# Tuning a nanobody against ThiS

The target is the sulfur carrier protein ThiS from Rhodobacterales: MTIVIELPATLRPYASGESRVALDGQDSFGEALDALVTRHPRLRKRLLTSSGAIYDFVGVFLNDRRLARDDMPDLTLADGDVVSFVPAMAGG

The starting nanobody, numbered sequentially along its chain, is: QVQLVESGGGLVQAGGSLRLSCAASRRISSLGYMAWFRQAPGKEREFVAKIEFWISTTTYGDSVKGRFTISRDKGKNTVYLQMDSLKPEDTAVYYCAAIDADDDNDDDFALDYWGQGTQVTVSS

Predicted structure:
Amino acid sequence: MTIVIELPATLRPYASGESRVALDGQDSFGEALDALVTRHPRLRKRLLTSSGAIYDFVGVFLNDRRLARDDMPDLTLADGDVVSFVPAMAGG
Amino acid sequence: QVQLVESGGGLVQAGGSLRLSCAASRRISSLGYMAWFRQAPGKEREFVAKIEFWISTTTYGDSVKGRFTISRDKGKNTVYLQMDSLKPEDTAVYYCAAIDADDDNDDDFALDYWGQGTQVTVSS
Repeated sequence: MTIVIELPATLRPYASGESRVALDGQDSFGEALDALVTRHPRLRKRLLTSSGAIYDFVGVFLNDRRLARDDMPDLTLADGDVVSFVPAMAGG
Repeated sequence: QVQLVESGGGLVQAGGSLRLSCAASRRISSLGYMAWFRQAPGKEREFVAKIEFWISTTTYGDSVKGRFTISRDKGKNTVYLQMDSLKPEDTAVYYCAAIDADDDNDDDFALDYWGQGTQVTVSS
């Protein structure tokens, strides 16, 4: 199973310049997020608080639909899903 | 405010198993992670295990790795600690703790919410 993380221009410097990060073998949003920040550790402090939660100001989209925060911890992913992050909703 | 209620403590023989539960009064989406700590008489509080709700990772203290498992049920506000192959050295009061999703504190012992604790006693 393959999913893709799309990153906006403001986050690409923290992911070695990549706009898209392909991840294999993750069945859940939380696993995909873990794999993303493990591969690109500098993204962690841009997306997550020290407590490990996604910042309130970071919008998260699944296939162009915005996810509700309450749904994220239990969210499962499907093959071909595209997850996008939009940090600093007013600045981003 | 978040209330944390532990259960499942008790007396068990060495080599046995116990399962602790910690129920939170709020949705896990309002929390960053939950953790178990323990404290034996005359000793400092010791980190046991942590489960992160967003990045789906678990972390264990060296003394319990391979014997204890932290988990939760999808859609529930309850975290479990399965304790297998128990030793007399595991005897302690076990505390559940949690941190707000918005808390940016780096100190693992400065969690926002703590339970009252549950006694685990392992006889030889």

Every structure and binding outcome here is a computed prediction, not a measurement.

## 1. A101P

Is the A101P mutant a predicted gain or loss for binding?

Result: Seemingly a large loss. The backbone of the binder's Ala101, in CDR3, hydrogen-bonds to Thr49 and Ser51 in a target loop. With proline, no reliable complex emerges, perhaps because its rigid ring fits poorly here. The starting design remains the template, the best design so far.

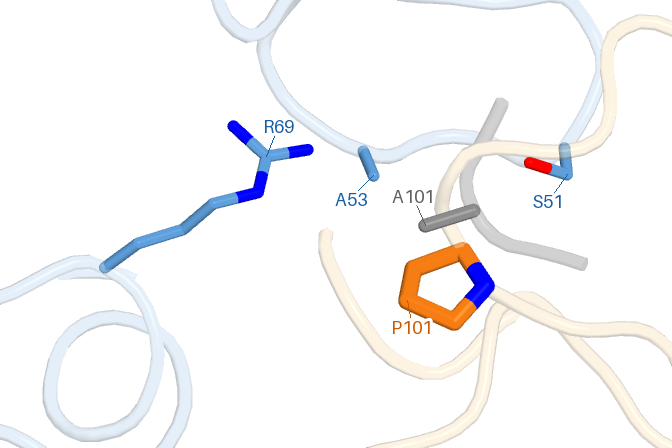
A101P near the target's Ser51, Ala53 and Arg69, with the old side chain gray, the new one orange and target residues blue. The close-ups each come from a single predicted structure, whose polar contacts are dashed; the text goes by what most predictions agree on, which may be fewer bonds.

## 2. Y33F/D103F

How would Y33F/D103F change the interaction with the target?

Result: It is predicted to weaken it greatly. The binder's Tyr33 in CDR1 rests against the target's Ser51, to which the backbone of Asp103 in CDR3 hydrogen-bonds. Both replacements remove polar groups, and the mutant cannot be placed with any certainty. Neither can be blamed alone, and both are dropped.

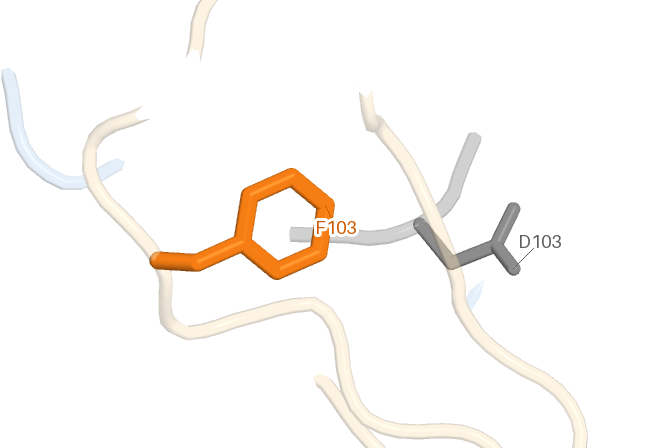
D103F overlaid on the template's pose, with no target residue close enough to draw.

## 3. D100R

If D100R were adopted, would it be worth keeping?

Result: Yes, predicted binding improves. The backbone at this CDR3 position hydrogen-bonds to the target's Ser51 both before and after, so contacts do not explain the gain. Arginine may ease repulsion within the binder's very acidic loop. This mutant becomes the template.

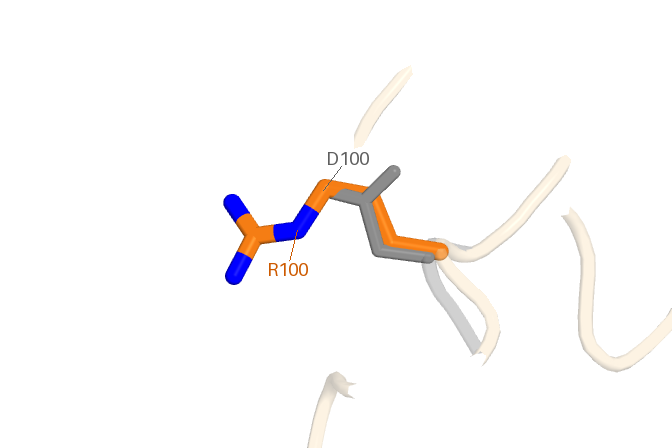
D100R, with no target residue close enough to draw.

## 4. D103S

What effect does D103S have on binding?

Result: Favourable: modelled binding improves. The binder's Asp103 hydrogen-bonds through its backbone to the target's Ser50 and Ser51, whereas Ser103 pairs only with the backbone of Ser50. The binder's Asp104 and Asn105 also give up hydrogen bonds to Ser50, so the gain does not come from added bonding. A small, uncharged polar residue may simply sit more comfortably here. D103S joins the template.

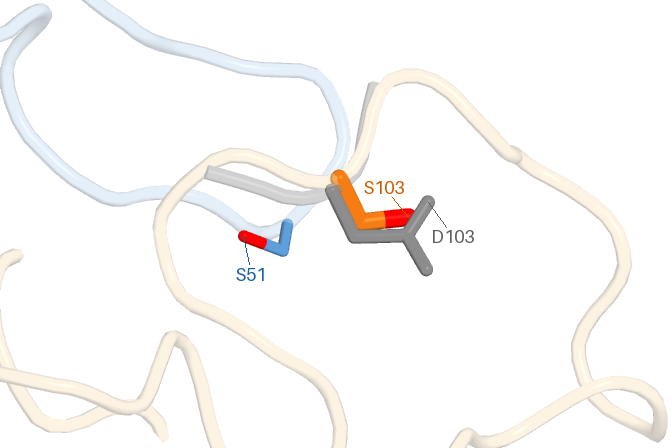
D103S beside the target's Ser51.

## 5. I99V/D106Y

Would you call I99V/D106Y a gain or a loss for binding?

Result: A gain, by prediction. In CDR3, Val99 keeps isoleucine's contact with the target's Ser51, while Tyr106 lies against the target's Ser50, which Asp106 only grazed. The binder's Ser103 and Asn105 also gain hydrogen bonds to Ser50. The aromatic ring may help seat the loop, though the credit cannot be divided between the replacements. Both enter the template.

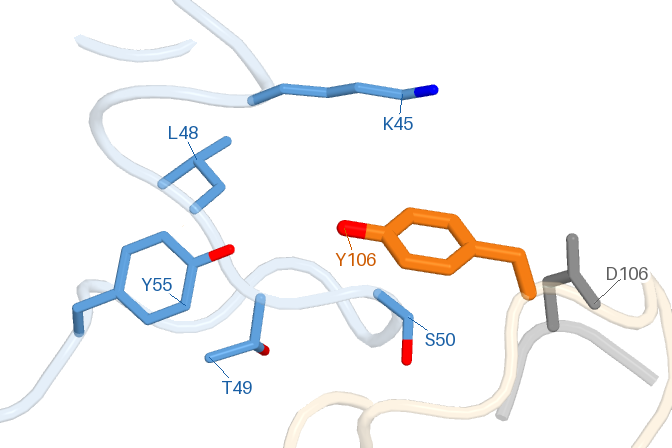
D106Y near the target's Lys45, Leu48, Thr49, Ser50 and Tyr55.

## 6. A101P

How would A101P change the interaction on this updated template?

Result: It is expected to weaken it sharply. Pro101 retains alanine's backbone hydrogen bonds to the target's Thr49 and Ser51, but the binder's Ser103 and Asn105 lose bonds to Ser50. New contacts from the binder's Ile55 and Arg72 do not compensate. Proline seems to disturb the loop just downstream, and alanine stays.

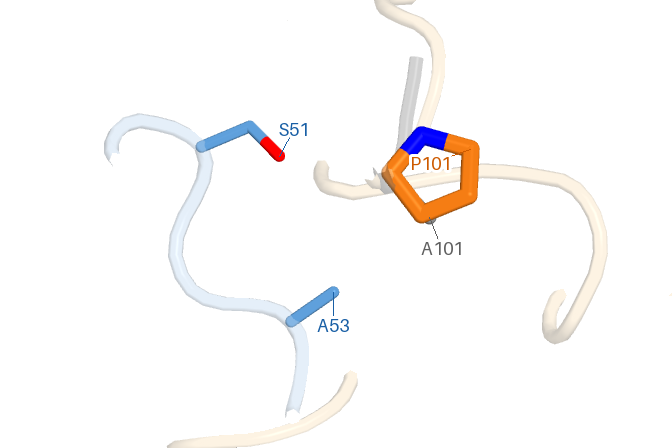
A101P beside the target's Ser51 and Ala53.

## 7. N105Y

Would N105Y be worth keeping for binding purposes?

Result: No, computed binding declines. Like asparagine, tyrosine at this CDR3 position hydrogen-bonds to the target's Ser50 through its backbone, and the ring adds no contact. Framework residues Arg72 and Lys74 gain hydrogen bonds to the target, but the binder's Ser103 loses its side-chain bond to Ser50, which may matter more. The template is unchanged.

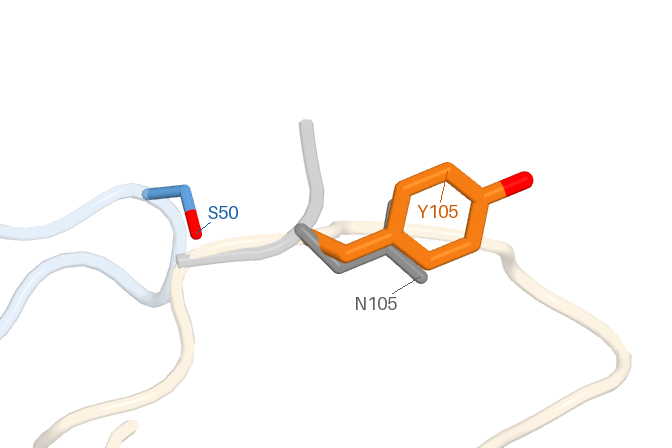
N105Y beside the target's Ser50.

## 8. E52G

How would you characterise the effect of E52G on binding?

Result: Neutral: predicted binding is essentially unaltered. Neither glutamate nor glycine at this CDR2 position touches the target consistently. Nearby, the binder's Ile55 gains contact with the target's Leu48 and Gly52, and the binder's Ser56 forms a backbone hydrogen bond with the target's Gly30. These bring no clear benefit, so Glu52 stays.

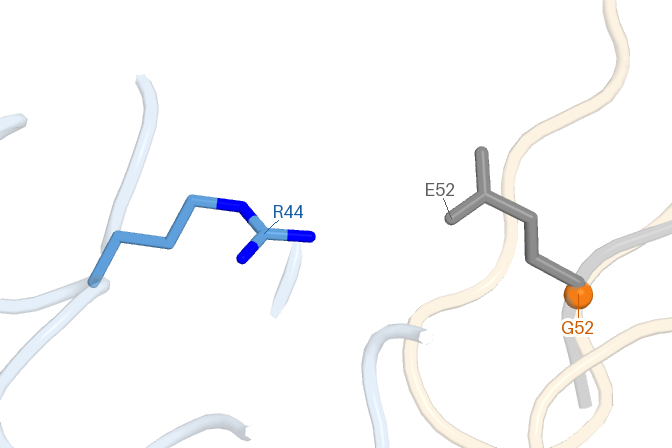
E52G near the target's Arg44.

## 9. A101R/D104T

Is A101R/D104T a gain or a loss, in your view?

Result: Seemingly a heavy loss in modelled binding. The binder's Arg101 keeps the backbone bonds to Thr49 and Ser51, touches the target's Ala53 and forms a salt bridge with the target's Asp56. However, Thr104 only brushes the target's Ser50, to which the backbone of Asp104 was bonded, and Ser103 loses its side-chain bond there too. Either replacement could be responsible, but a new salt bridge is evidently no guarantee of improvement. Both are discarded.

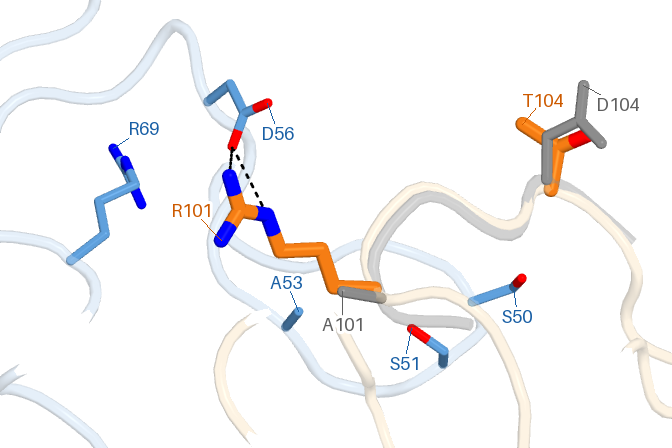
A101R/D104T near the target's Ser50, Ser51, Ala53, Asp56 and Arg69.

## 10. A101L

What would A101L do to the interaction?

Result: It is predicted to weaken it severely. With leucine replacing the alanine whose backbone holds the target's Thr49 and Ser51, the binder finds no dependable position. The branched side chain is probably hard to accommodate so close to the target loop. The template keeps Ala101.

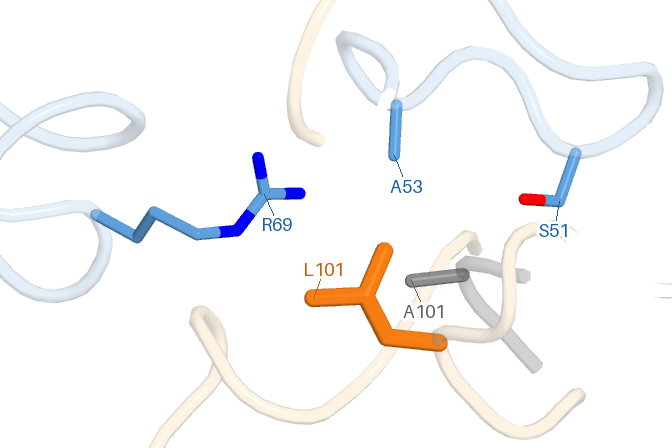
A101L near the target's Ser51, Ala53 and Arg69.

## 11. S103L

If S103L were adopted, would it be worth keeping?

Result: No, predicted binding falls steeply. The binder's Ser103 holds the target's Ser50 through both its backbone and its hydroxyl. Leucine is larger and has no side-chain group for hydrogen bonding, and the mutant yields no trustworthy complex. The position appears to want a polar residue, and serine stays.

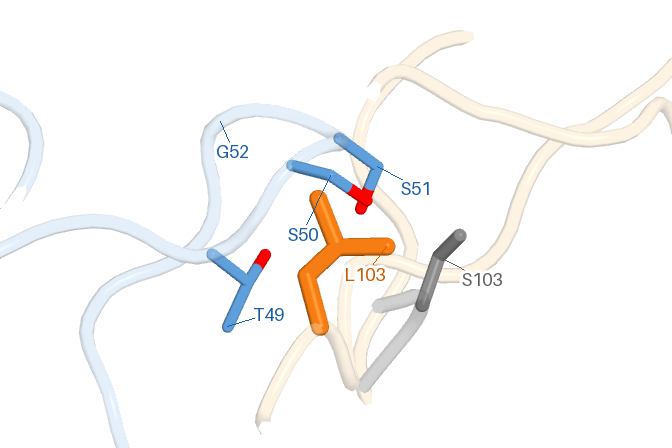
S103L overlaid on the template's pose, near the target's Thr49, Ser50, Ser51 and Gly52.

## 12. A101P/D108L

What is the effect of A101P/D108L on binding?

Result: Unfavourable: computed binding suffers. CDR3 position 108 has no lasting target contact as aspartate or leucine. Pro101 keeps the backbone bonds to the target's Thr49 and Ser51, but the binder's Ser103 and Asp104 lose bonds to Ser50. This resembles the disturbance seen with proline alone, although the predicted loss is smaller. Neither replacement is kept.

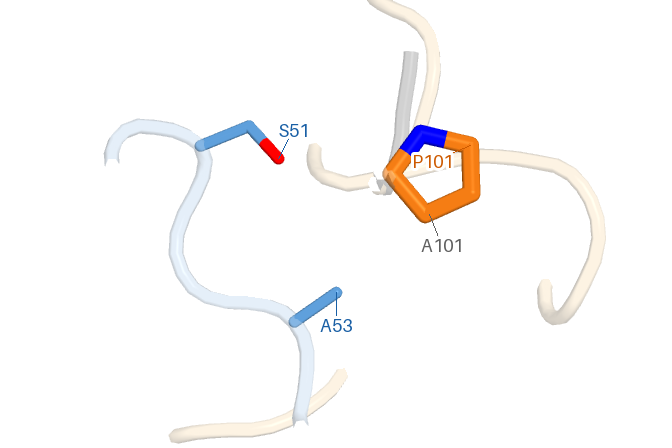
A101P, from the A101P/D108L mutant, beside the target's Ser51 and Ala53.

## 13. S29T

Would you expect S29T to be a gain or a loss?

Result: Seemingly neither; the prediction is a wash. In CDR1, the binder's Ser29 touches and hydrogen-bonds to Asp70 in a target helix. Threonine keeps the hydroxyl and that bond, and adds contact with the target's Pro73. Either small hydroxyl residue seems to serve, and the template retains serine.

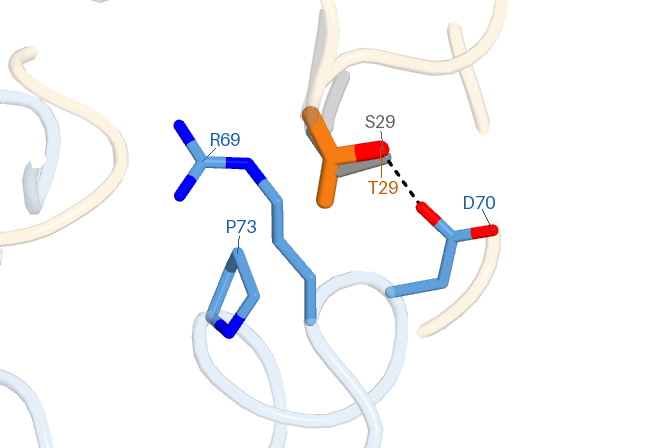
S29T near the target's Arg69, Asp70 and Pro73.

## 14. A101N

How would A101N change the interaction with the target?

Result: It would weaken it, according to the prediction. Asn101 preserves the backbone bonds to the target's Thr49 and Ser51, and the binder's Ile55 gains contact with the target's Leu48, so contacts do not account for the decline. Since polar asparagine and nonpolar leucine both fare worse than alanine, size is a plausible cause. Ala101 remains.

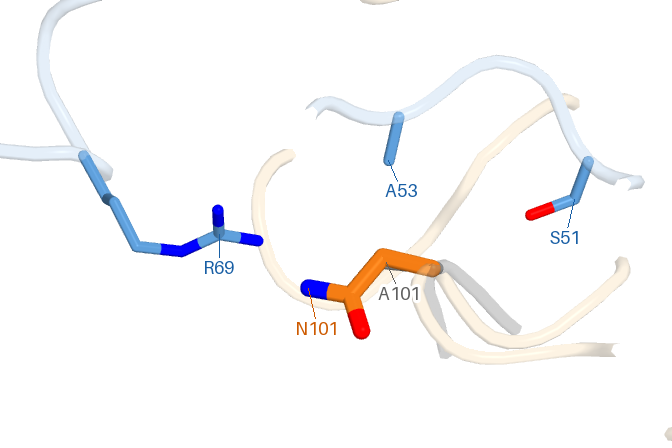
A101N near the target's Ser51, Ala53 and Arg69.

## 15. G32T/W54L

Would G32T/W54L be worth adopting?

Result: No, modelled binding drops drastically. The binder's Gly32 in CDR1 just skims the target's Ser51, while Trp54 in CDR2 spreads across the target's Gly52, Ala53, Ile54, Arg69, Met72 and Pro73. The mutant has no credible docked structure. Leucine probably cannot cover the same surface, but threonine may also crowd a spot that held no side chain. Both replacements are rejected.

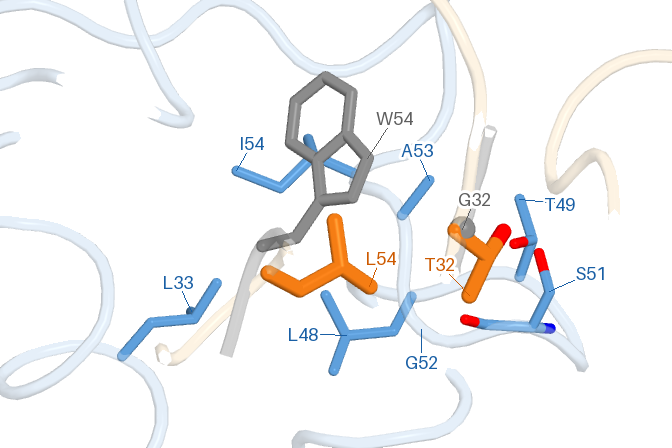
G32T/W54L overlaid on the template's pose, near the target's Leu33, Leu48, Thr49, Ser51, Gly52, Ala53 and Ile54.

## 16. T57E

How would you describe the effect of T57E on binding?

Result: Unfavourable: predicted binding suffers. The binder's Thr57 in CDR2 makes only glancing contact with Asp34 in a target helix. Glutamate reaches further and presses against it, bringing negative charges together. Repulsion is the likely cost, and the template keeps threonine.

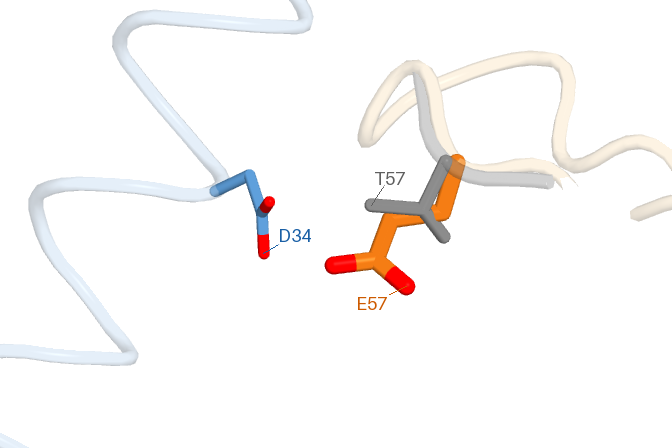
T57E beside the target's Asp34.

## 17. A101P/L111Q

Is A101P/L111Q a gain or a loss for binding?

Result: A large predicted loss. CDR3 position 111 has no regular target contact with either side chain, and Pro101 keeps its backbone bonds. Elsewhere, the binder's Arg27 trades its salt bridge with the target's Asp70 for a hydrogen bond, Val99 leaves Ser51, and Ser103 loses its side-chain bond to Ser50. A new salt bridge from the binder's Glu52 to the target's Arg44 does not make up for this. Proline alone could explain a loss this large, and neither replacement is kept.

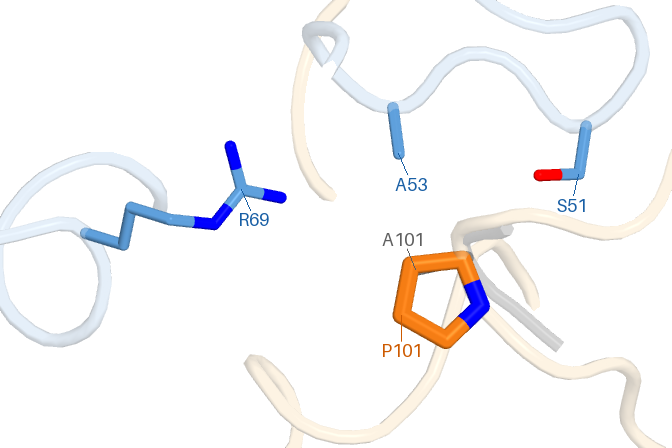
A101P, from the A101P/L111Q mutant, near the target's Ser51, Ala53 and Arg69.

## 18. E52G/A101P

How would E52G/A101P change the interaction?

Result: It likely would not change predicted binding. Pro101 again keeps its backbone bonds, while the binder's Ser103 loses its side-chain bond to the target's Ser50. The binder's new glycine makes no steady contact itself, but its Ile55 now touches the target's Leu48 and Gly52 and forms a backbone hydrogen bond with the latter. Given the large loss with A101P alone, E52G appears to offset proline, possibly by letting CDR2 settle closer. With no net gain, the template stands.

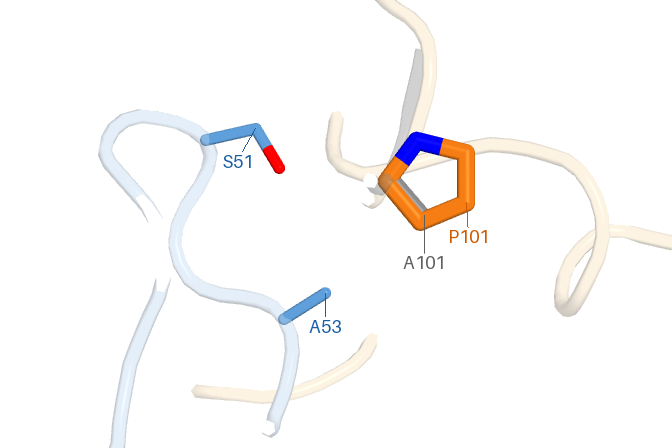
A101P, from the E52G/A101P mutant, beside the target's Ser51 and Ala53.

## 19. S103V

If S103V were adopted, would it be worth keeping?

Result: No, computed binding declines greatly. Valine preserves the backbone bonds to the target's Ser50 but lacks serine's hydroxyl, so the side-chain bond disappears. The binder's Asp104 also loses its backbone bond to Ser50 and bonds to the target's Tyr55 instead. That even a small hydrophobic residue fares badly suggests polarity matters here, and Ser103 stays.

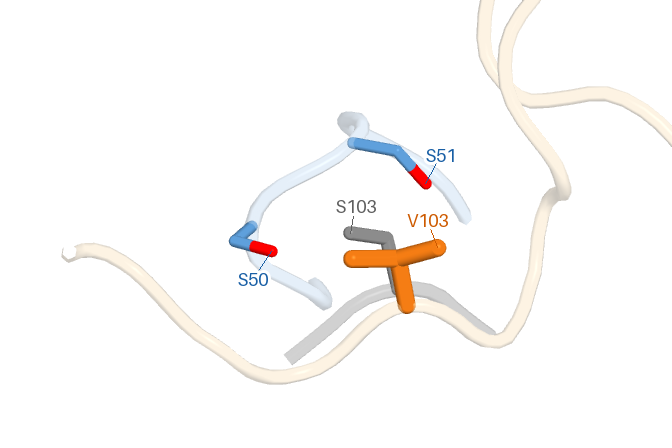
S103V beside the target's Ser50 and Ser51.

## What the predictions favor

The best design carries I99V/D100R/D103S/D106Y and is predicted to bind far better than the start, with a confidently modelled interface. Its sequence is: QVQLVESGGGLVQAGGSLRLSCAASRRISSLGYMAWFRQAPGKEREFVAKIEFWISTTTYGDSVKGRFTISRDKGKNTVYLQMDSLKPEDTAVYYCAAVRADSDNYDDFALDYWGQGTQVTVSS

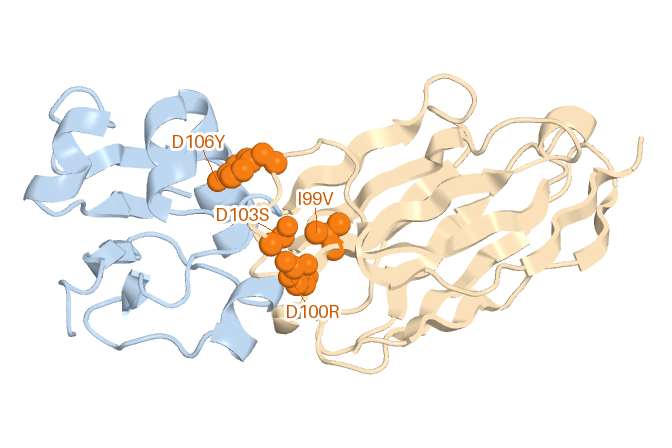
The final complex, with the target pale blue, the binder pale orange and the side chains that differ from the start as orange spheres.

The predictions favor a CDR3 that follows the target's Thr49, Ser50 and Ser51 closely, largely through backbone hydrogen bonds from the binder's Arg100, Ala101, Ser103, Asp104 and Asn105. Position 101 does best as small alanine and 103 as small, polar serine. Arginine is preferred to aspartate at 100, and Val99 and Tyr106, favored as a pair, rest against the target's serines.

Outside CDR3, the models place the broad ring of the binder's Trp54 between that target loop and the helix bearing Met72 and Pro73, with the binder's hydrophobic Ile55 against the target's Leu33. The target's acidic Asp70 and Asp74 are met by the binder's Arg27 and Arg72, and a small hydroxyl residue at binder position 29 also bonds to Asp70. Most of these residues are never varied alone, so their roles are inferred from the structures.

The predictions argue against hydrophobic residues at binder position 103, tyrosine at 105 and a negative charge at 57, beside the target's Asp34. They also disfavor larger residues at 101, where proline is tolerated only alongside E52G. New contacts elsewhere seldom pay when they come at the expense of the hydrogen bonds around the target's Ser50.